# Mutational analysis of an antibody Fv against DSY4013

The target is the UPF0751 protein DSY4013 from Desulfitobacterium hafniense.

Target sequence: MRIAIVGGQNHNQETYGKLLGKTGRVEIHFYDGIPKKHNKRNLEKLIKDVDLVIVILGACSHASMWDTKKAAKKCHKEVLFSRGIGISSIVKQIAGKLAYTA

Starting Fv, numbered sequentially along each chain: VH: QVQLVESGGGVVRPGRSLRLSCAASGFTFSDSDVNWVRQAPGKGLEWVAYIDDDGEHKYYRDSVKGRFTISRDDSKNTLYLQMNSLRTEDTAVYYCARDRKYDNDDSDDSDDRAVWGLGTTVTVSS VL: DIVMTQSPLSLSVTPGEPASISCRSSQSLLDINGKYYNDWYLQKPGHSPQLLIYLASNRDSGVPDRFSGSGSGTEYTLKISRVEAEDVGVYYCMQDDYYEKTFGQGTKLEIK

A model of the two together, with the target as the first chain:
């Protein structure tokens, strides 16, 4: 399962892989939620290649949240919103999705 | 020929206004992201403003925010810069510039190159 | 604002010899597509700027292959393998990662 996490910092990638390794194969792609010139087109390409999108509400700009929602709608991808920035909360949401689709 | 031609420059006093125009030809203007870039006499290049292809994103350098307005009229293939409250530090050659399209977008088989006009001169002096 | 710092600011080169210009950005120019949004421009005397290199290492169409770009992160280099008389002018590095483009100070290249 490929997951895009929008918002937050990329240095947590190993921790996500470690915490999720027992629930199945998960590939995580991070986007920091900072608006950049090429995001409109690059987000569409990122989101097209994932199964699930998670937006961290406290760590994502309004512009990036809007671009992410529009790209996900266009690509017919599910979007989950996380109030918590903590890894354990996000991991719990991912694990819940993996258990449900299994 | 792919071409950008600026016009509307001139000599004005501080506090006055000018409108610059940039006429585009030889390419699909409505698919292009475009900029104004200026160069003061004997100085380097300085970006001024940006507008994307559908006009959704407009951005300005801090020193011109609130004074300058970028706009586009795709039916006339023309980019505009409305310059209000001009200051002596706005004295420069103003270039119209089309951004290069980067190869991760396959919307068109035509030329993706960056294009610059020849510039139009704005002089703000007492 | 991303600051682009060029070195040297002036070069005097014998024709046929190599030249190298370096550029440092105040932060990484990497984007989510794995690309580095550094461009290089040449402004010949009396002309408007001309794109040479985009995405750190790609030559624009029609640019001679004696021009090459390299770099990643915060450090970028333009090289000219054999300088010709037509290469005189001012070279600018630029970042295009944010809407606000920023240019380096320029490097003036002259022939000895």
């Amino acid at each position: 399962m490929r997951i895009a996490i929008v918002g937050g910092q990329n240095h947590n990638q190993e921790t996500y892989g470690k915490l999720l390794g027992k629930t199945g194969r998960v590939e995580i792609h991070f986007y920091d939620g900072i608006p950049k010139k090429h995001n409109k087109r690059n987000l569409e390409k990122l989101i097209k290649d994932v199964d699930l999108v998670i937006v961290i509400l406290g760590a994502c700009s309004h512009a990036s949240m809007w671009d992410t929602k529009k790209a996900a709608k266009k690509c017919h991808k599910e979007v989950l919103f996380s109030r918590g920035i903590g890894i354990s909360s996000i991991v719990k949401q991912i694990a819940g999705k993996l258990a449900y689709t299994a | 020929q792919v071409q950008l031609v600026e016009s509307g420059g001139g000599v004005v006093r501080p506090g006055r206004s000018l409108r610059l125009s940039c006429a585009a030809s030889g390419f699909t203007f409505s698919d292009s992201d475009v900029n104004w870039v200026r160069q003061a006499p004997g100085k380097g290049l300085e970006w001024v403003a940006y507008i994307d292809d559908d006009g959704e994103h407009k951005y300005y350098r801090d020193s011109v925010k609130g004074r300058f307005t970028i706009s586009r009229d795709d039916s006339k293939n023309t980019l505009y810069l409305q310059m209000n409250s001009l200051r002596t530090e706005d004295t420069a050659v103003y270039y119209c510039a089309r951004d290069r399209k980067y190869d991760n977008d396959d919307s068109d088989d035509s030329d993706d190159r960056a294009v610059w006009g020849l510039g139009t001169t704005v002089t703000v002096s007492s | 604002d991303i600051v682009m710092t060029q070195s040297p600011l002036s070069l005097s080169v014998t024709p046929g010899e190599p030249a190298s210009i370096s550029c440092r950005s105040s932060q990484s120019l990497l984007d989510i597509n794995g690309k580095y949004y550094n461009d290089w421009y040449l402004q010949k005397p009396g002309h408007s700027p001309q794109l040479l290199i985009y995405l750190a290492s790609n030559r624009d169409s029609g640019v001679p292959d004696r021009f090459s770009g390299s770099g990643s992160g915060t450090e970028y280099t333009l090289k000219i393998s054999r300088v010709e008389a037509e290469d005189v002018g001012v070279y600018y590095c630029m970042q295009d990662d944010y809407y606000e483009k920023t240019f380096g100070q320029g490097t003036k290249l002259e022939i000895k």

All structures and changes in binding described here are computed predictions, not measurements.

## 1. Light Asn33

Mutating light asparagine 33 to aspartate appears, in the model, to improve binding. This CDR-L1 residue rests against target Asn42 before and after. Elsewhere, heavy Asp54 gains a salt bridge to target Lys70, while bridges to target Arg41 are lost. The local contacts do not explain the gain, although negative charge plausibly suits so basic a surface. This variant becomes the parent.

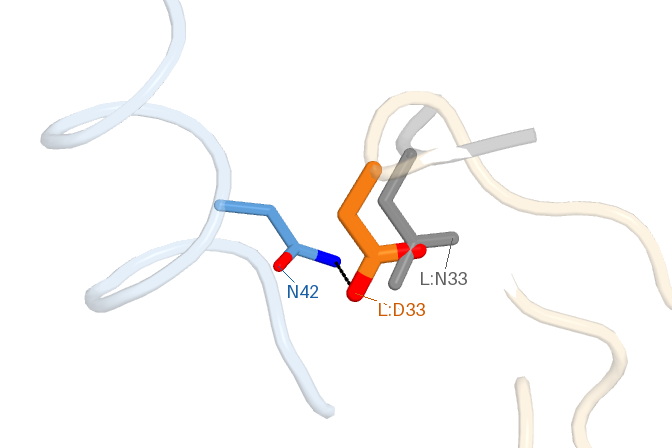
Light asparagine 33 (gray) to aspartate (orange), with target Asn42 (blue). Throughout, dashed lines are the polar contacts of just the one model drawn; the description keeps to bonds found in a majority of the models.

## 2. Light Asp97, Tyr98 and Tyr99

The variant combining light aspartate 97 to leucine, tyrosine 98 to isoleucine and tyrosine 99 to alanine is predicted to be a weaker binder than the parent. CDR-L3 keeps its backbone hydrogen bond with target Lys37, but gives up a salt bridge, a hydrogen bond and aromatic packing at target Lys36, which probably loosens its hold.

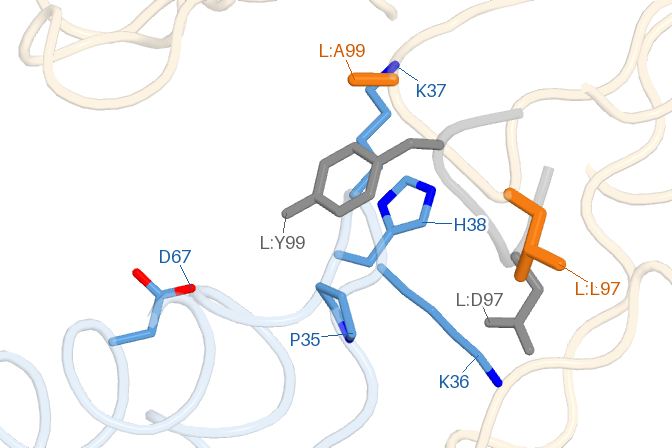
Light aspartate 97 to leucine and tyrosine 99 to alanine, with target Pro35, Lys36, Lys37 and His38.

## 3. Heavy Asp53, light Tyr37 and light Asp96

According to the prediction, changing heavy aspartate 53, light tyrosine 37 and light aspartate 96 to glutamine makes binding far worse. In the parent, the aspartates pair with target Lys40 and Lys37 respectively, and the tyrosine lies against target His38. No reliable complex emerges. Lost charge pairing is a likely cause, but no mutation can be singled out.

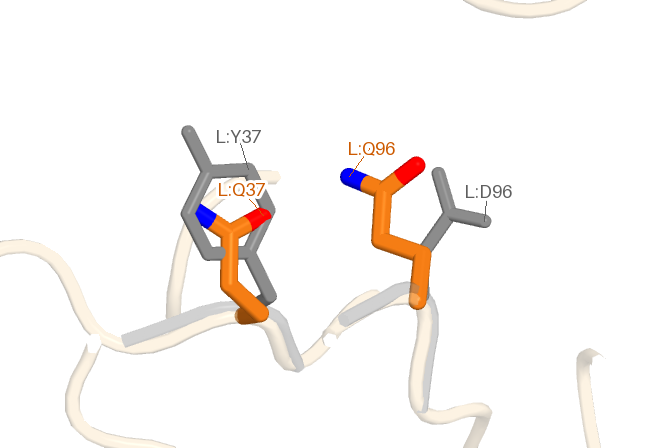
Light aspartate 96 and tyrosine 37 to glutamine, with the parent overlaid on the new pose and no target residue close enough to draw.

## 4. Heavy Tyr102

In the heavy tyrosine 102 to glutamine mutant, predicted binding is preserved. This CDR-H3 tyrosine only grazes target Arg41, and glutamine only grazes target His38, so little seems to be at stake. The parent is retained.

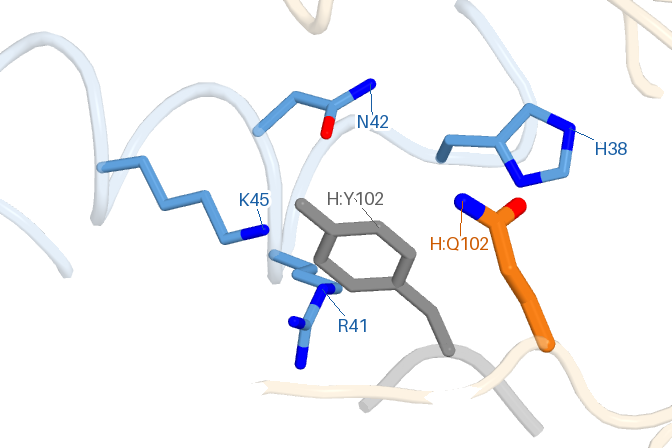
Heavy tyrosine 102 to glutamine, with target His38, Arg41, Asn42 and Lys45.

## 5. Heavy Asp53, light Asp31 and light Tyr99

With heavy aspartate 53 to tyrosine, light aspartate 31 to glutamate and light tyrosine 99 to glutamine, computed binding is far worse. The Fv cannot be placed with confidence. The mutations remove a salt bridge to target Lys40 and a ring lying along target Pro35 to Lys37, whereas light Asp31 makes only marginal contacts in the parent. Variant 3 also lacks heavy Asp53, which implicates that residue without isolating it.

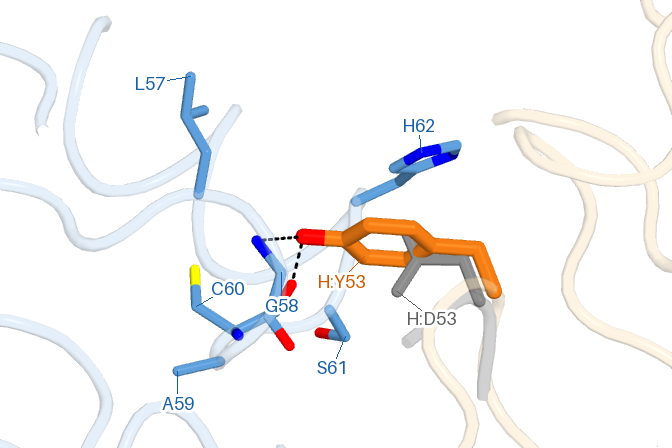
Heavy aspartate 53 to tyrosine, with the parent overlaid on the new pose beside target Leu57 to His62.

## 6. Light Tyr99

With light tyrosine 99 to alanine alone, the modelled interaction loses strength against the parent. Tyrosine covers target Pro35, Lys36 and Lys37 and hydrogen-bonds to the Lys36 backbone. Alanine scarcely reaches this loop, a loss that could also account for variant 2.

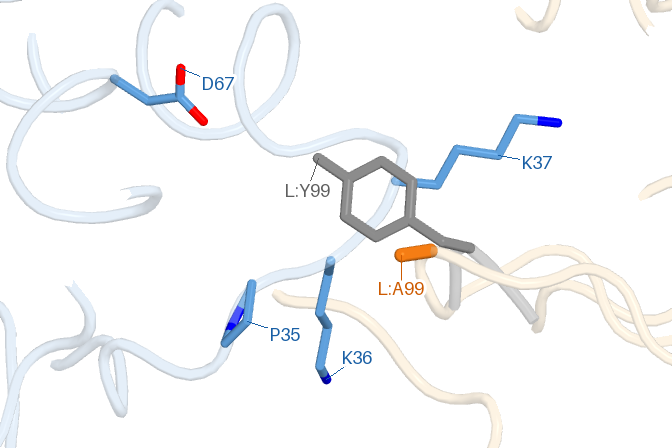
Light tyrosine 99 to alanine, with target Pro35, Lys36, Lys37 and Asp67.

## 7. Heavy Tyr50

Heavy tyrosine 50 to aspartate appears to impair predicted binding. The CDR-H2 ring lies against target Lys37 in the parent, and the variant gives no dependable structure. Aromatic support for the lysine's hydrocarbon stem may be worth more here than another negative charge.

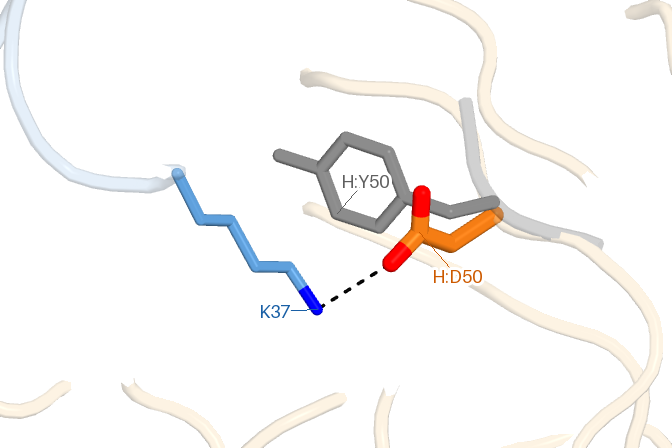
Heavy tyrosine 50 to aspartate, with the parent overlaid on the new pose beside target Lys37.

## 8. Light Tyr98

The light tyrosine 98 to phenylalanine variant is expected to be about as effective a binder as the parent. Either ring sits against target Lys36, suggesting that the hydroxyl is dispensable. The parent keeps its tyrosine.

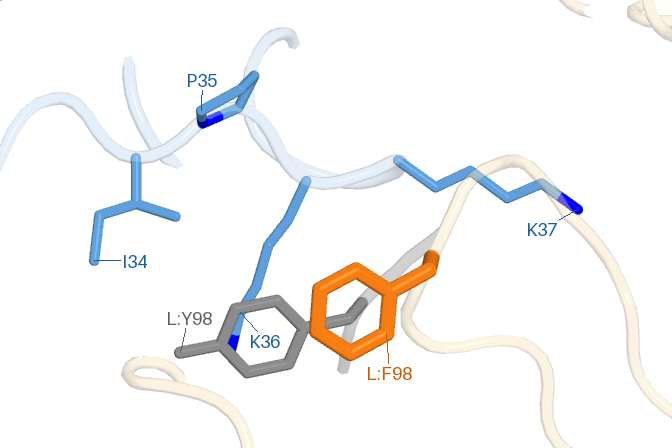
Light tyrosine 98 to phenylalanine, with target Ile34 to Lys37.

## 9. Heavy Glu56, light Asp97 and light Tyr99

According to the prediction, the variant carrying heavy glutamate 56 to aspartate, light aspartate 97 to leucine and light tyrosine 99 to alanine binds better than the parent. The CDR-H2 glutamate has no stable partner. The shorter aspartate packs against and hydrogen-bonds to target Trp66 and pairs with target Lys70, despite the like charge of target Asp67 nearby. Heavy His57 also settles against this helix.

The light mutations shed contacts much as in variant 2, although light Asp31 now pairs with target Lys36. Since both occur in that less favorable variant, heavy Asp56 is the likeliest source of the gain, but retaining light Tyr98 may also matter. All three mutations are carried forward.

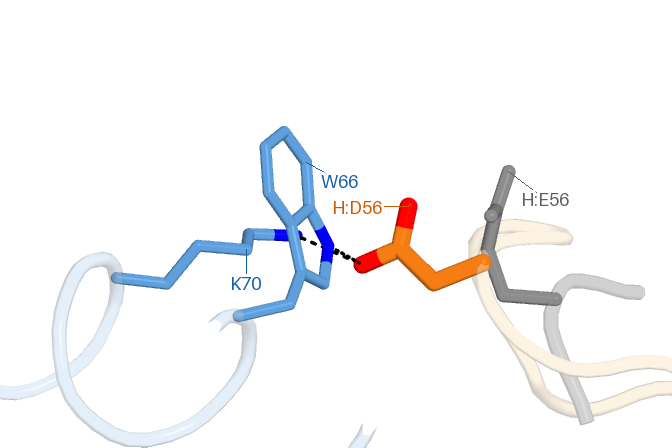
Heavy glutamate 56 to aspartate, with target Trp66 and Lys70.

## 10. Heavy Asp56, heavy Tyr102 and light Ile32

In the mutant combining heavy aspartate 56 to valine, heavy tyrosine 102 to glutamine and light isoleucine 32 to leucine, predicted binding is greatly diminished. Valine still touches target Trp66 but can neither hydrogen-bond to it nor pair with target Lys70. Leucine keeps the contacts of isoleucine, and the glutamine is tolerated in variant 4, so suspicion falls mainly on the valine.

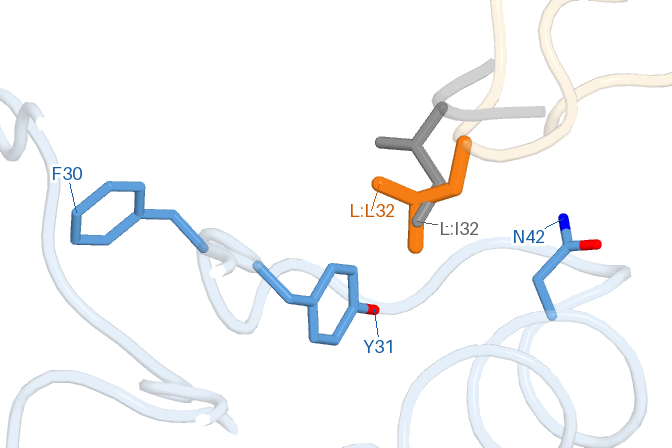
Light isoleucine 32 to leucine, with target Phe30, Tyr31 and Asn42.

## 11. Heavy Asn104

With heavy asparagine 104 to aspartate, computed binding is essentially unaffected. The CDR-H3 asparagine only brushes target Lys45, and aspartate finds no lasting partner, so added negative charge does not seem to help everywhere. The mutation is not kept.

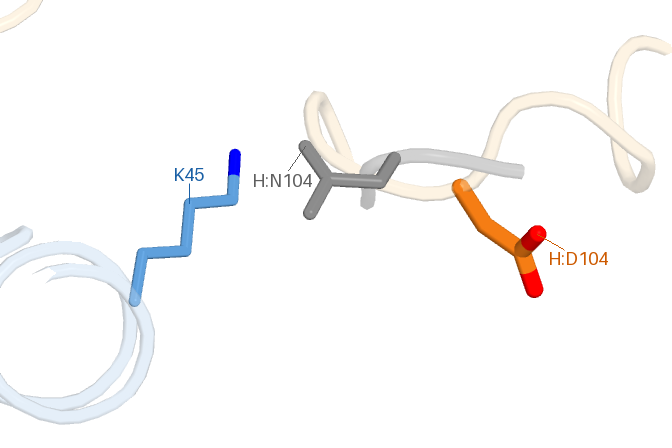
Heavy asparagine 104 to aspartate, with target Lys45.

## 12. Light Ile32

The modelled interaction of the light isoleucine 32 to serine variant gains strength over the parent. Isoleucine contacts target Tyr31 and Asn42, whereas serine contacts only Tyr31. This does not explain the gain, though a small, neutral, polar residue may be easier to accommodate here. Serine is carried forward.

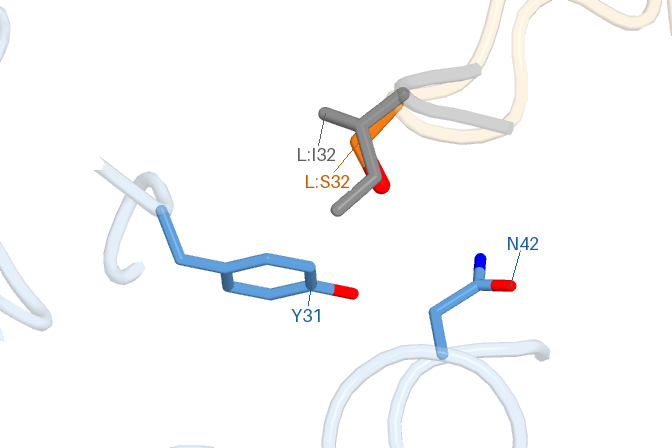
Light isoleucine 32 to serine, with target Tyr31 and Asn42.

## 13. Heavy Tyr102

Heavy tyrosine 102 to aspartate appears to have no appreciable effect on predicted binding. Aspartate gains a salt bridge to target Arg41 but forfeits packing against target His38, and the two may offset each other. The parent is unchanged.

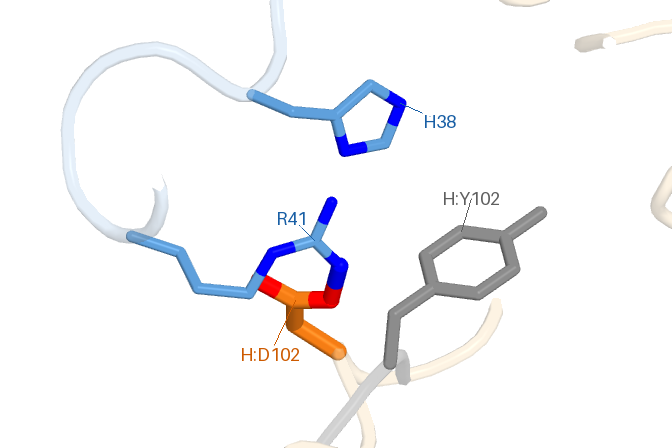
Heavy tyrosine 102 to aspartate, with target His38 and Arg41.

## 14. Light Ser32

The light serine 32 to aspartate variant is predicted to be a weaker binder than the parent. Aspartate adds a hydrogen bond to target Tyr31 and a salt bridge to target Lys36, so its own contacts do not explain the decline. Light Asp33, however, leaves target Asn42, and three consecutive aspartates may unsettle CDR-L1 by repelling one another.

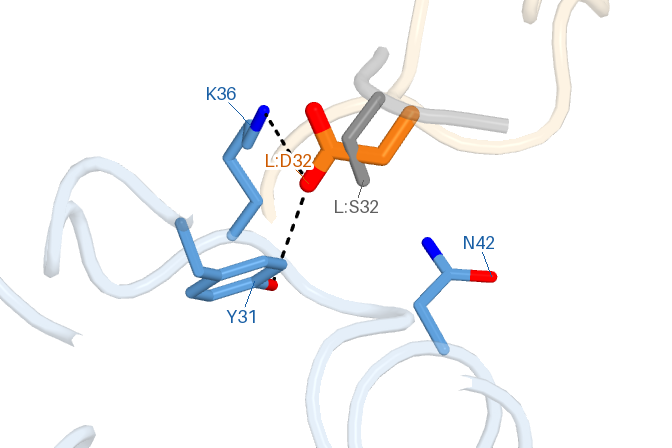
Light serine 32 to aspartate, with target Tyr31, Lys36 and Asn42.

## 15. Light Ala99

By the prediction, the light alanine 99 to aspartate variant binds far worse than the parent. Alanine sits against target Lys37, which aspartate hardly touches. That lysine already pairs with heavy Asp99 and light Asp96, so another carboxylate may crowd like charges together. Heavy Asp56 also loses target Trp66, suggesting a wider shift.

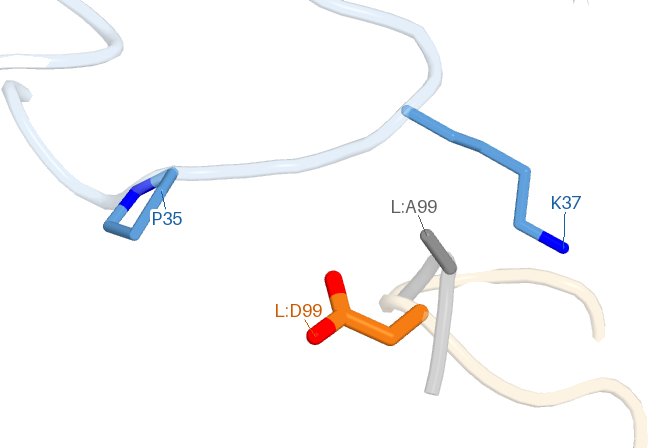
Light alanine 99 to aspartate, with target Pro35 and Lys37.

## 16. Heavy Asp54

In the heavy aspartate 54 to glutamine mutant, computed binding is preserved. Salt bridges to target Lys40 and Lys70 give way to glancing contacts. They may be redundant, since neighboring CDR-H2 aspartates serve both lysines. The mutation is not adopted.

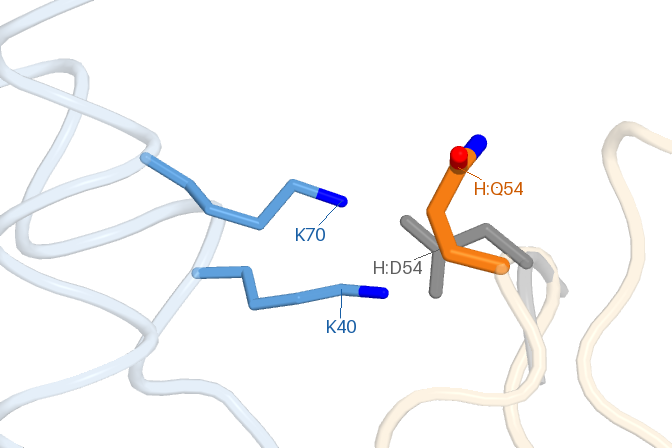
Heavy aspartate 54 to glutamine, with target Lys40 and Lys70.

## 17. Heavy Asp54, heavy Asn104 and light Lys101

With heavy aspartate 54 to proline, heavy asparagine 104 to tryptophan and light lysine 101 to arginine, predicted binding is about the same. Heavy positions 53 and 54 lose their salt bridges, but heavy Asp56 picks up target Lys40. Tryptophan leans on target Arg41, and arginine touches target Lys37 while keeping a like charge beside it. Gains and losses may cancel, and the parent stands.

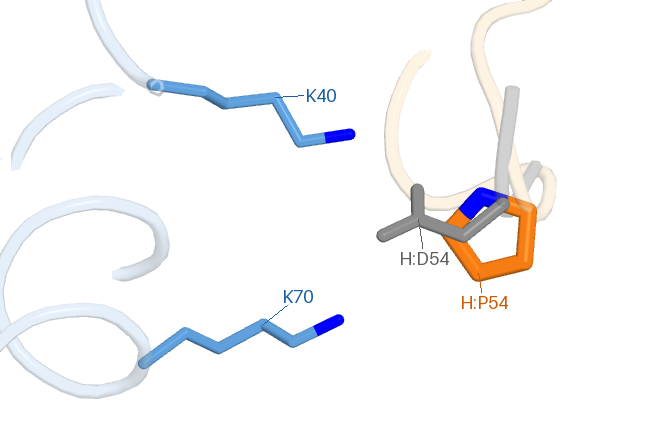
Heavy aspartate 54 to proline, with target Lys40 and Lys70.

## 18. Light Asp31

With light aspartate 31 to arginine, the modelled interaction loses much of its strength. The aspartate pairs with target Lys36 and hydrogen-bonds to target Asn42. The variant has no trustworthy pose, but reversing the charge probably turns attraction into repulsion.

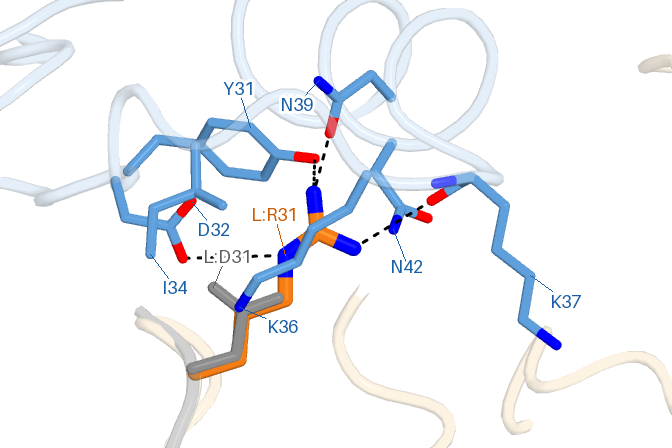
Light aspartate 31 to arginine, with the parent overlaid on the new pose near target Tyr31, Lys36, Lys37 and Asn42.

## The preferred design

Variant 12 is the best overall and is predicted to bind far better than the starting Fv, with moderate confidence in its interface. It carries heavy glutamate 56 to aspartate, together with light isoleucine 32 to serine, asparagine 33 to aspartate, aspartate 97 to leucine and tyrosine 99 to alanine.

Final sequence: VH: QVQLVESGGGVVRPGRSLRLSCAASGFTFSDSDVNWVRQAPGKGLEWVAYIDDDGDHKYYRDSVKGRFTISRDDSKNTLYLQMNSLRTEDTAVYYCARDRKYDNDDSDDSDDRAVWGLGTTVTVSS VL: DIVMTQSPLSLSVTPGEPASISCRSSQSLLDSDGKYYNDWYLQKPGHSPQLLIYLASNRDSGVPDRFSGSGSGTEYTLKISRVEAEDVGVYYCMQDLYAEKTFGQGTKLEIK

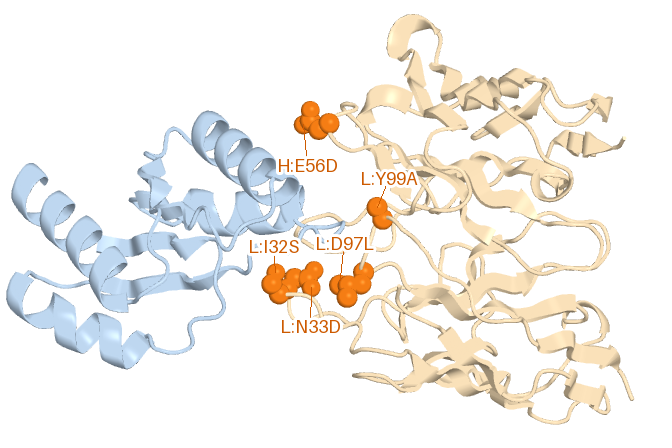
The final complex, with the target pale blue, the Fv pale orange and the mutated side chains as orange spheres.

The predictions favor well-placed acidic residues facing the target's basic loop and helices. Light Asp31 meets target Lys36, light Asp96 and heavy Asp99 meet target Lys37, light Asp33 meets target Arg41, and heavy Asp52 and Asp53 meet target Lys40. At heavy 56, aspartate seems better suited than glutamate or valine to target Trp66 and Lys70.

Around these charges, the models favor tyrosine at heavy 50, an aromatic ring at light 98 and serine at light 32. At light 99, tyrosine outperforms alanine when compared alone, although the best design carries alanine. Heavy 54, 102 and 104 tolerate change. The predictions argue against positive charge at light 31, against removing several polar anchors together, and against aspartate at heavy 50, light 32 or light 99, even though a target lysine lies near each.